# Side-chain replacements in a minibinder for a putative tRNA methyltransferase

The target was a putative tRNA (cytidine(34)-2'-O)-methyltransferase.

Target sequence: MSAPDRHDTNPHTQASLHPDTANPGFRIVFEAPEIPGNTGNAIRLAAITGAELHLIEPLGFNFADAHLRRAGLDYHDLAVVTIHPDVDTAFHALAPERVFAFTSHATCLYTEIQYRRGDVLLFGKESTGLTETTLQYPGITDRVRIPMQSGRRSLNLANSASIVTYEAWRQFGFAGGA

Starting binder sequence: MDELDEILFEAILALQHASSPGDTPEERAAYRERRRRAKEDARRIGEAYEEAIETGTPEAIEAFKRLVEEVFS

Predicted starting complex, target first:
Amino acid sequence: MSAPDRHDTNPHTQASLHPDTANPGFRIVFEAPEIPGNTGNAIRLAAITGAELHLIEPLGFNFADAHLRRAGLDYHDLAVVTIHPDVDTAFHALAPERVFAFTSHATCLYTEIQYRRGDVLLFGKESTGLTETTLQYPGITDRVRIPMQSGRRSLNLANSASIVTYEAWRQFGFAGGA
Amino acid sequence: MDELDEILFEAILALQHASSPGDTPEERAAYRERRRRAKEDARRIGEAYEEAIETGTPEAIEAFKRLVEEVFS
Repeated sequence: MSAPDRHDTNPHTQASLHPDTANPGFRIVFEAPEIPGNTGNAIRLAAITGAELHLIEPLGFNFADAHLRRAGLDYHDLAVVTIHPDVDTAFHALAPERVFAFTSHATCLYTEIQYRRGDVLLFGKESTGLTETTLQYPGITDRVRIPMQSGRRSLNLANSASIVTYEAWRQFGFAGGA
Repeated sequence: MDELDEILFEAILALQHASSPGDTPEERAAYRERRRRAKEDARRIGEAYEEAIETGTPEAIEAFKRLVEEVFS
């Protein structure tokens, strides 16, 4: 009998739900984000929640431009971001046990996942979402959706990341939070 | 001033660009050391920036700029 979803040395599943423990270590990943304001908001989200933020090139904007400063970021906020040249390099660096790919076409709701320490929360670019190449990447654990009213447009990227990150953090009793 | 802020932001962001971690234990250890050093360098640059802003002296401003140049040499 194999346990394919158990790469952590899982004596700690109950401990990871303990409300007083250290930062859960969720990792937000944006594939090829296009709009600088969304990335700026996600940088702040990661800083505030203690999540890591990872961006996969190409980026549709230049960090050297003043766009991110208009989001009110200070340099401590920027220290949480890591920029990777491609999906393969990012997954090698993260070495994740589980990756959830967020797409409106999935059947599993984001609230149905029992989140664990270090889970990767993967989001696609604003215009087209995750590429099929990325969705086929061998390390994707499952595809997950955030529900929307029928006939509505896709959620904003930063809002999507916030919704999922706070649900995952809530399951940890907001560990590390005030 | 805007010039110092731009230098700071560009430096911090450049430090966040990760290279390939590689596949061997040696390559992965080197990757972890590069990430550790990048964090330390970001802290050093931030502290020099704050001193330059607080004092406003040409000496503190030059020290900040030289540190950035040294880190990216």

All structures and outcomes described here were predicted by computation and judged at the binding interface, not measured.

## 1. Phenylalanine in place of Leu8

Phenylalanine in place of Leu8, in the binder's first helix, had a negative predicted effect. The ring kept leucine's contact with target Tyr75 and added Leu78, while binder Asp5 gained a salt bridge to target Arg69. However, binder Leu13 and Gln16 lost packing, and binder Glu50 lost its hydrogen bond to target Tyr75, suggesting that the ring unsettled its surroundings. The starting design remained the incumbent.

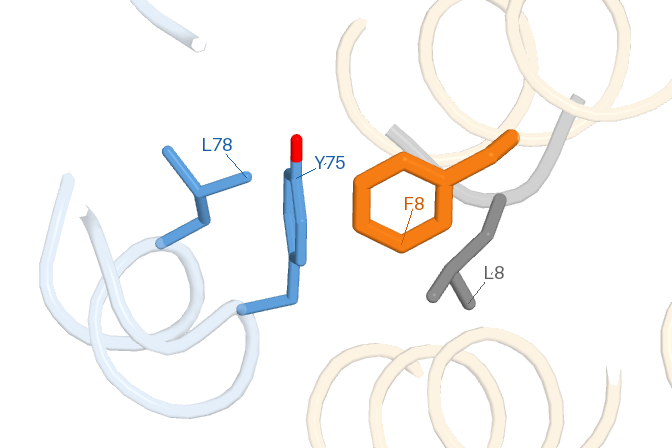
Phenylalanine (orange) in place of Leu8 (gray), with target Tyr75 and Leu78 (blue). Here and below, any dashes link polar atoms that lie close in one sampled model; some don't hold up in repeat predictions, and the text doesn't count them.

## 2. Leucine in place of Pro21

With leucine in place of Pro21, in the loop between the binder's helices, the modelled interface deteriorated. Proline had rested against target His92 and Ala93, whereas leucine reached only His92. Proline's restricted backbone may also have helped to shape the loop.

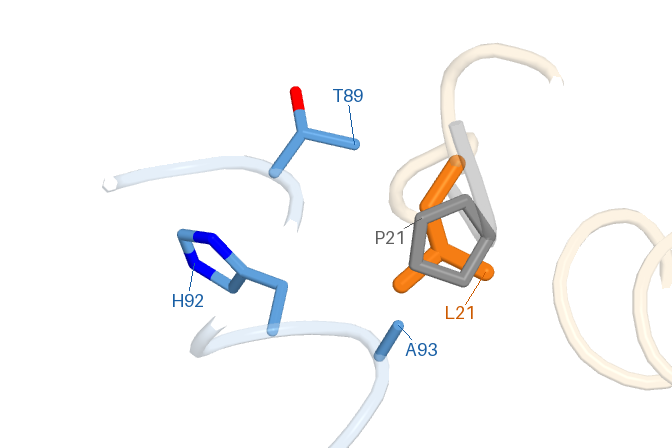
Leucine in place of Pro21, with target Thr89, His92 and Ala93.

## 3. Methionine in place of Asp23

Methionine in place of Asp23, in the same loop, had a strongly negative predicted effect. The mutant could not be placed reliably on the target. Aspartate had only grazed target His92, so its contacts did not explain so large a loss.

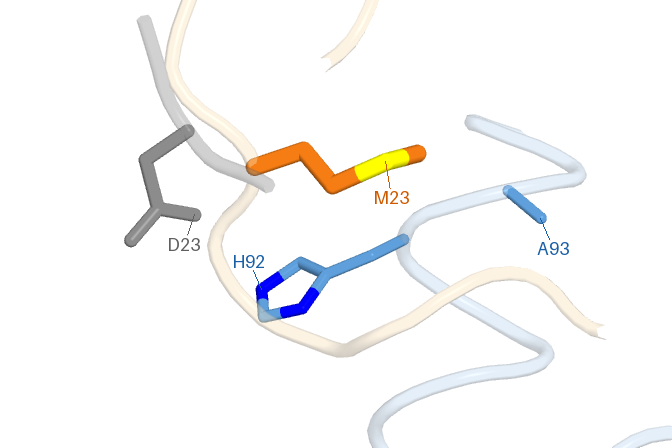
Methionine in place of Asp23, laid onto the earlier design's pose, with target His92 and Ala93.

## 4. Replacements at positions 13, 21, 23 and 49

This mutant carried isoleucine in place of Leu13, glutamine in place of Pro21, threonine in place of Asp23 and histidine in place of Tyr49. The modelled interface deteriorated. In the first helix, Ile13 retained target Phe63 but lost Leu78. In the loop, Gln21 gave up proline's packing, although Thr23 settled against target His92. In the second helix, His49 lost a marginal contact with target Tyr75. No single replacement could be blamed.

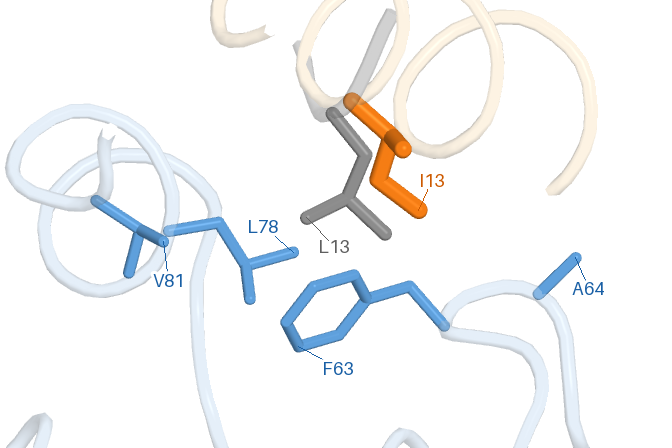
Isoleucine in place of Leu13, with target Phe63, Ala64, Leu78 and Val81.

## 5. Tyrosine in place of Leu13

The modelled interface improved greatly with tyrosine in place of Leu13. Leucine had lain against target Phe63 and Leu78; tyrosine met Phe63 and Ile83 and hydrogen-bonded to Glu57. Its ring and hydroxyl apparently suited a nonpolar patch bordered by a carboxylate. Elsewhere, binder Asp5 gained a salt bridge to target Arg69, binder Phe9 reached target Tyr75, and binder Gln16 bonded to the backbone of target Ala79. This mutant became the incumbent.

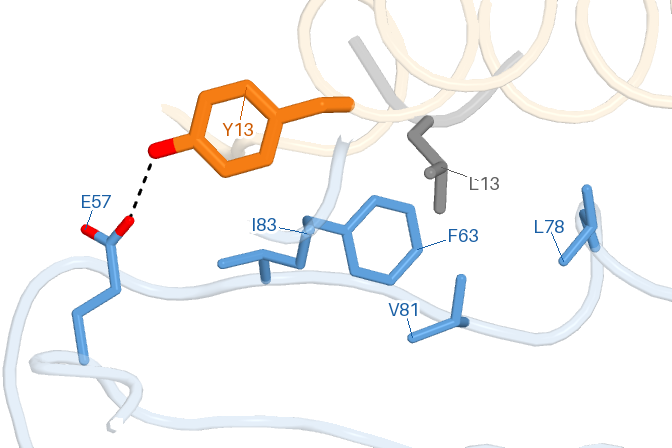
Tyrosine in place of Leu13, with target Glu57, Phe63, Leu78 and Ile83.

## 6. Arginine in place of Lys39

Arginine in place of Lys39, in the second helix, had a positive predicted effect. Lysine had hydrogen-bonded to target Thr82 and the backbone of Ala79, yet arginine merely brushed Ala79, and binder Arg28 lost a hydrogen bond to target His92. These contacts did not account for the gain. Arg39 joined Tyr13 in the incumbent.

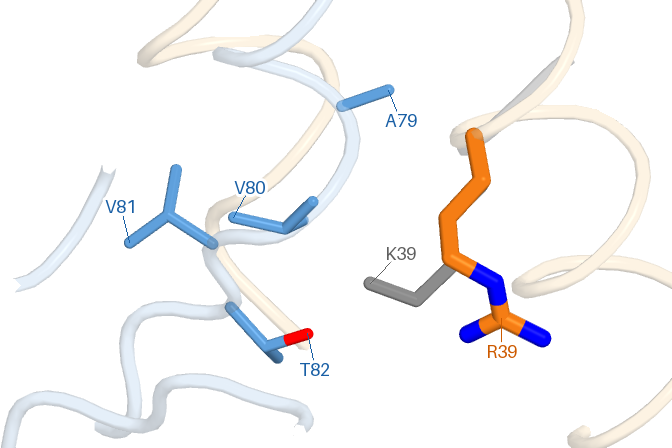
Arginine in place of Lys39, with target Ala79 through Thr82.

## 7. Replacements at positions 5, 12, 35 and 42

Glutamine in place of Asp5, tryptophan in place of Ile12, phenylalanine in place of Arg35 and valine in place of Ala42 together made the modelled interface deteriorate sharply. Gln5 lost the salt bridge to target Arg69, Phe35 exchanged a hydrogen bond to target Thr82 for packing, and Val42 only skimmed target Ala79. Trp12 added contacts, but the binder shifted and its Tyr13 lost the bond to target Glu57. The combined bulk may have displaced it.

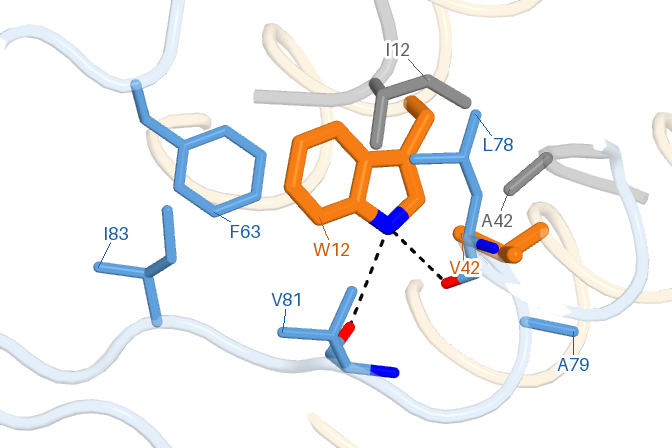
Tryptophan in place of Ile12 and valine in place of Ala42, with target Phe63, Leu78, Ala79 and Val81.

## 8. Leucine in place of Gln16

For leucine in place of Gln16, at the end of the first helix, the predicted effect was strongly negative. Glutamine's amide had hydrogen-bonded to the backbone of target Ala79 and Val81. Leucine kept the main-chain bond to target Ile83 and packed against Leu78, Val81 and Ile83, but its side chain could form no hydrogen bonds. This exposed stretch of target backbone probably needed a polar partner.

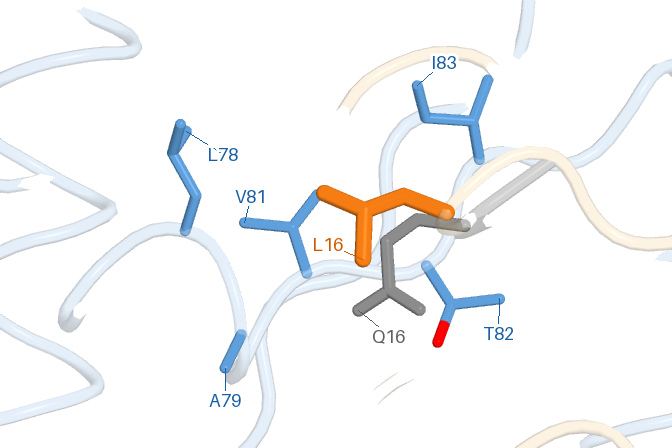
Leucine in place of Gln16, with target Leu78, Ala79, Val81 and Ile83.

## 9. Tryptophan in place of Asp5

Tryptophan in place of Asp5, early in the first helix, made the modelled interface deteriorate severely. The indole still lay against target Arg69, but the salt bridge disappeared, and the packing of binder Leu8, Phe9 and Ile12 was rearranged. Complementary charge seemed more useful here than a large surface.

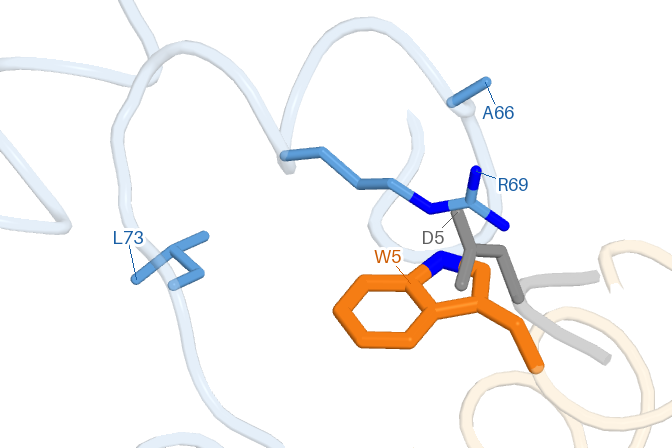
Tryptophan in place of Asp5, with target Ala66, Arg69 and Leu73.

## 10. Isoleucine in place of Ala42

Isoleucine in place of Ala42, in the second helix, had a large negative predicted effect. Both side chains touched target Ala79. Although binder Gln16 gained contacts, binder Leu8 parted from target Tyr75 and Leu78, and binder Phe9 from Tyr75. The branched side chain may have acted as a wedge, lifting part of the first helix away.

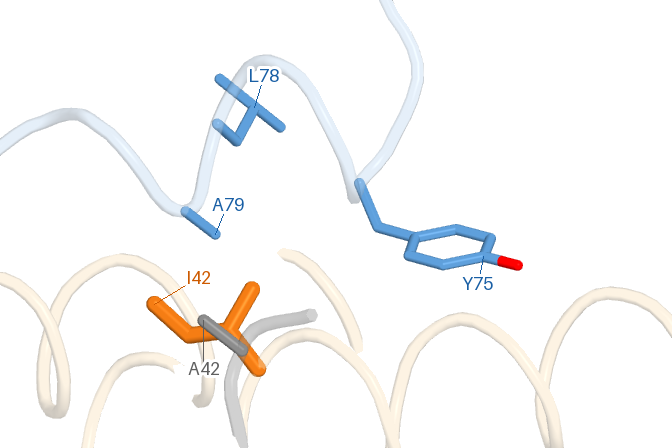
Isoleucine in place of Ala42, with target Tyr75, Leu78 and Ala79.

## 11. Aspartate in place of Ser20

With aspartate in place of Ser20, the predicted effect was essentially neutral. This loop serine had lightly touched target Thr89 and His92, and aspartate only grazed His92, so little was at stake. The incumbent kept serine.

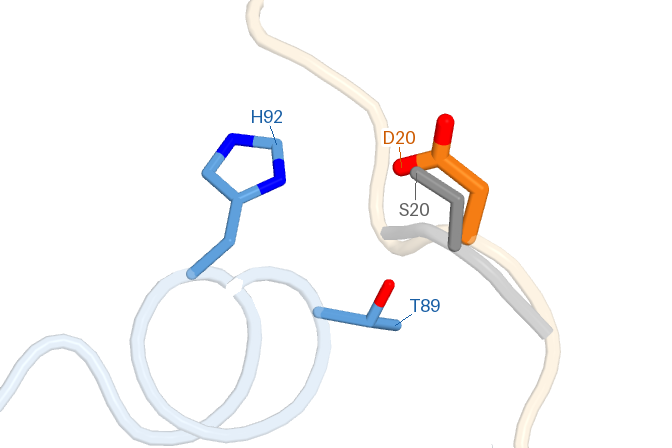
Aspartate in place of Ser20, with target Thr89 and His92.

## 12. Tryptophan in place of Ile12

When tryptophan in place of Ile12 was tried alone, the modelled interface deteriorated greatly. It kept isoleucine's contacts with target Phe63 and Leu78, added Val81 and Ile83, and hydrogen-bonded to the Leu78 backbone. Meanwhile, binder Leu8, Phe9 and Ala42 lost their packing against target Leu78, Leu68 and Ala79, respectively. The indole was probably too large, gaining contacts at its neighbours' expense.

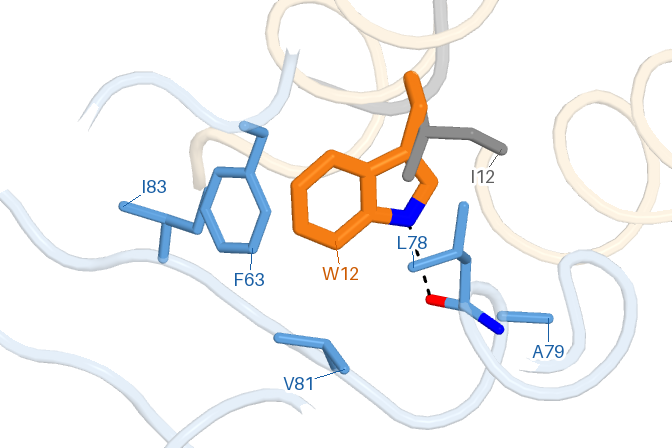
Tryptophan in place of Ile12, with target Phe63, Leu78, Val81 and Ile83.

## 13. Replacements at positions 13, 28, 43 and 46

This mutant combined glutamine in place of Tyr13 with three second-helix replacements: alanine in place of Arg28, glycine in place of Arg43 and serine in place of Gly46. The predicted effect was strongly negative, and no dependable bound arrangement emerged. Gone were the tyrosine's ring and hydroxyl, and the arginine that had bonded to the backbone of target His92 and Ala93. Binder positions 43 and 46 had been peripheral, though glycine might have weakened the helix. These possible causes could not be separated.

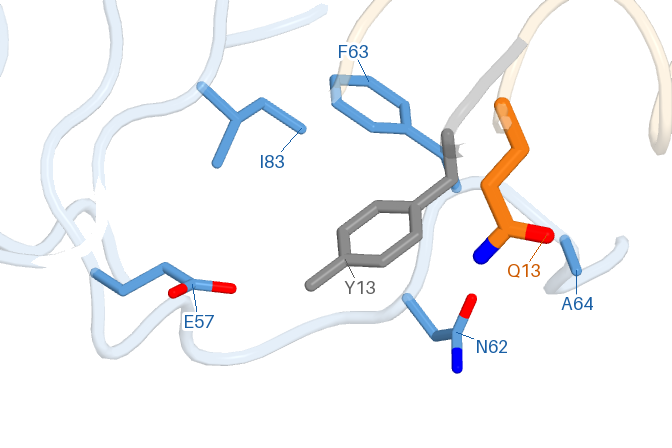
Glutamine in place of Tyr13, with target Glu57, Phe63 and Ile83.

## 14. Replacements at positions 8, 18, 20 and 32

With phenylalanine in place of Leu8, serine in place of Ala18, aspartate in place of Ser20 and glutamate in place of Arg32, the modelled interface improved. Phe8 preserved the packing against target Tyr75 and Leu78. In the loop, Ser18 kept the main-chain bond to target Ile83, and Asp20 now hydrogen-bonded to target His92. Position 32, in the second helix, made no lasting contact before or after. Binder Gln16 gained a bond to the backbone of target Leu78, and binder Arg35 leaned against target Thr82.

Phe8 alone had been unfavorable in the starting design and Asp20 alone neutral, so the gain may have depended on context or on the other replacements. All four entered the incumbent.

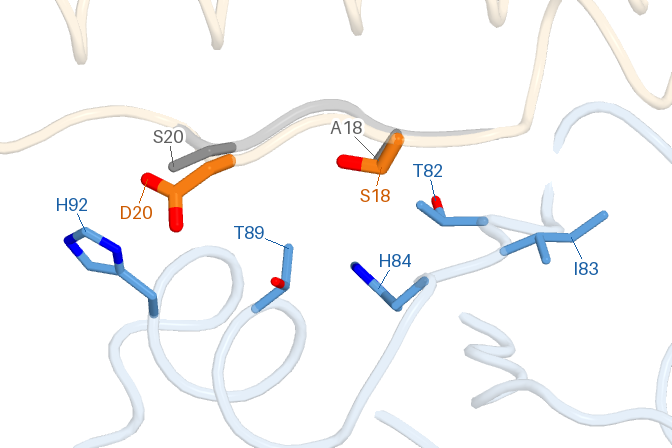
Serine in place of Ala18 and aspartate in place of Ser20, with target Ile83, Thr89 and His92.

## 15. Proline in place of Glu47

Proline in place of Glu47, in the second helix, had a negative predicted effect. Glutamate's packing against target His76 vanished, and binder Glu50 lost both its packing against that histidine and a bond to its backbone. Lacking an amide hydrogen, proline probably disturbed the helix. The incumbent stood.

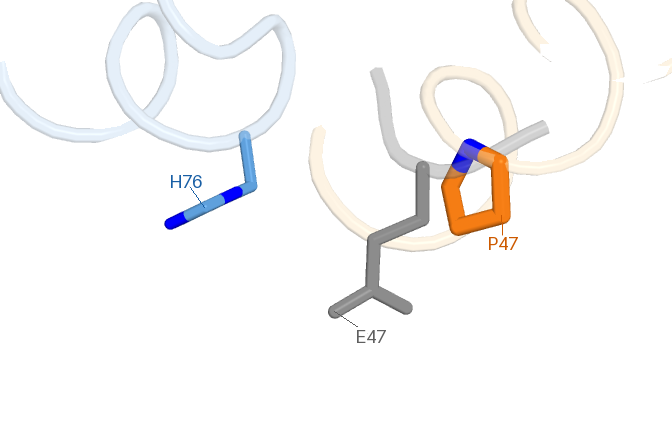
Proline in place of Glu47, with target His76.

## What the predictions favored

The best design was mutant 14, whose modelled interface was confidently predicted and greatly improved over the start. It carried the replacements Phe8, Tyr13, Ser18, Asp20, Glu32 and Arg39.

Final binder sequence: MDELDEIFFEAIYALQHSSDPGDTPEERAAYEERRRRAREDARRIGEAYEEAIETGTPEAIEAFKRLVEEVFS

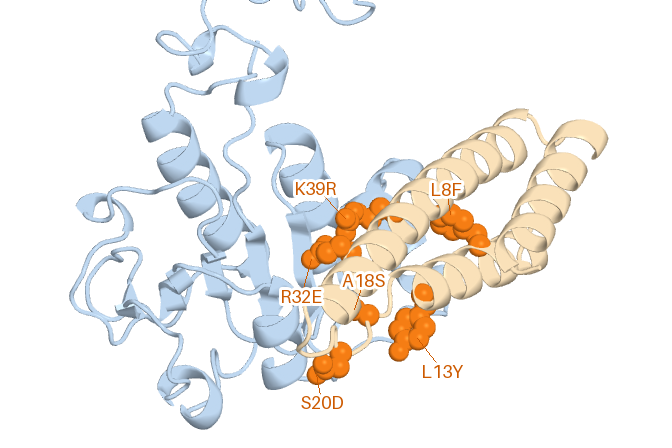
The final complex, with the target in pale blue, the binder in pale orange and side chains that differ from the start as orange spheres.

Along the binder's first helix, the predictions favored a nonpolar core flanked by well-matched polar groups. Phe8, Phe9 and a moderately sized Ile12 covered the target surface around Phe63, Tyr75 and Leu78. Around them, the preferred side chains were an acid at position 5 for target Arg69, tyrosine at 13 for target Glu57, Phe63 and Ile83, and glutamine at 16 for the target backbone at Leu78, Ala79 and Val81.

The favored loop kept a main-chain bond from position 18 to target Ile83, with Pro21 and aspartates at 20 and 23 around target His92. The second helix kept a small Ala42 against target Ala79. It also retained Arg28 and Arg35 as hydrogen-bond donors and Glu47 and Glu50 beside target His76, although their individual worth remained uncertain.

The predictions disfavored extra bulk at binder positions 12 and 42, hydrophobic replacements at 5, 16 and 23, loss of the loop proline, and proline at 47. A larger side chain that gained contacts of its own tended to fare poorly when its neighbours lost theirs.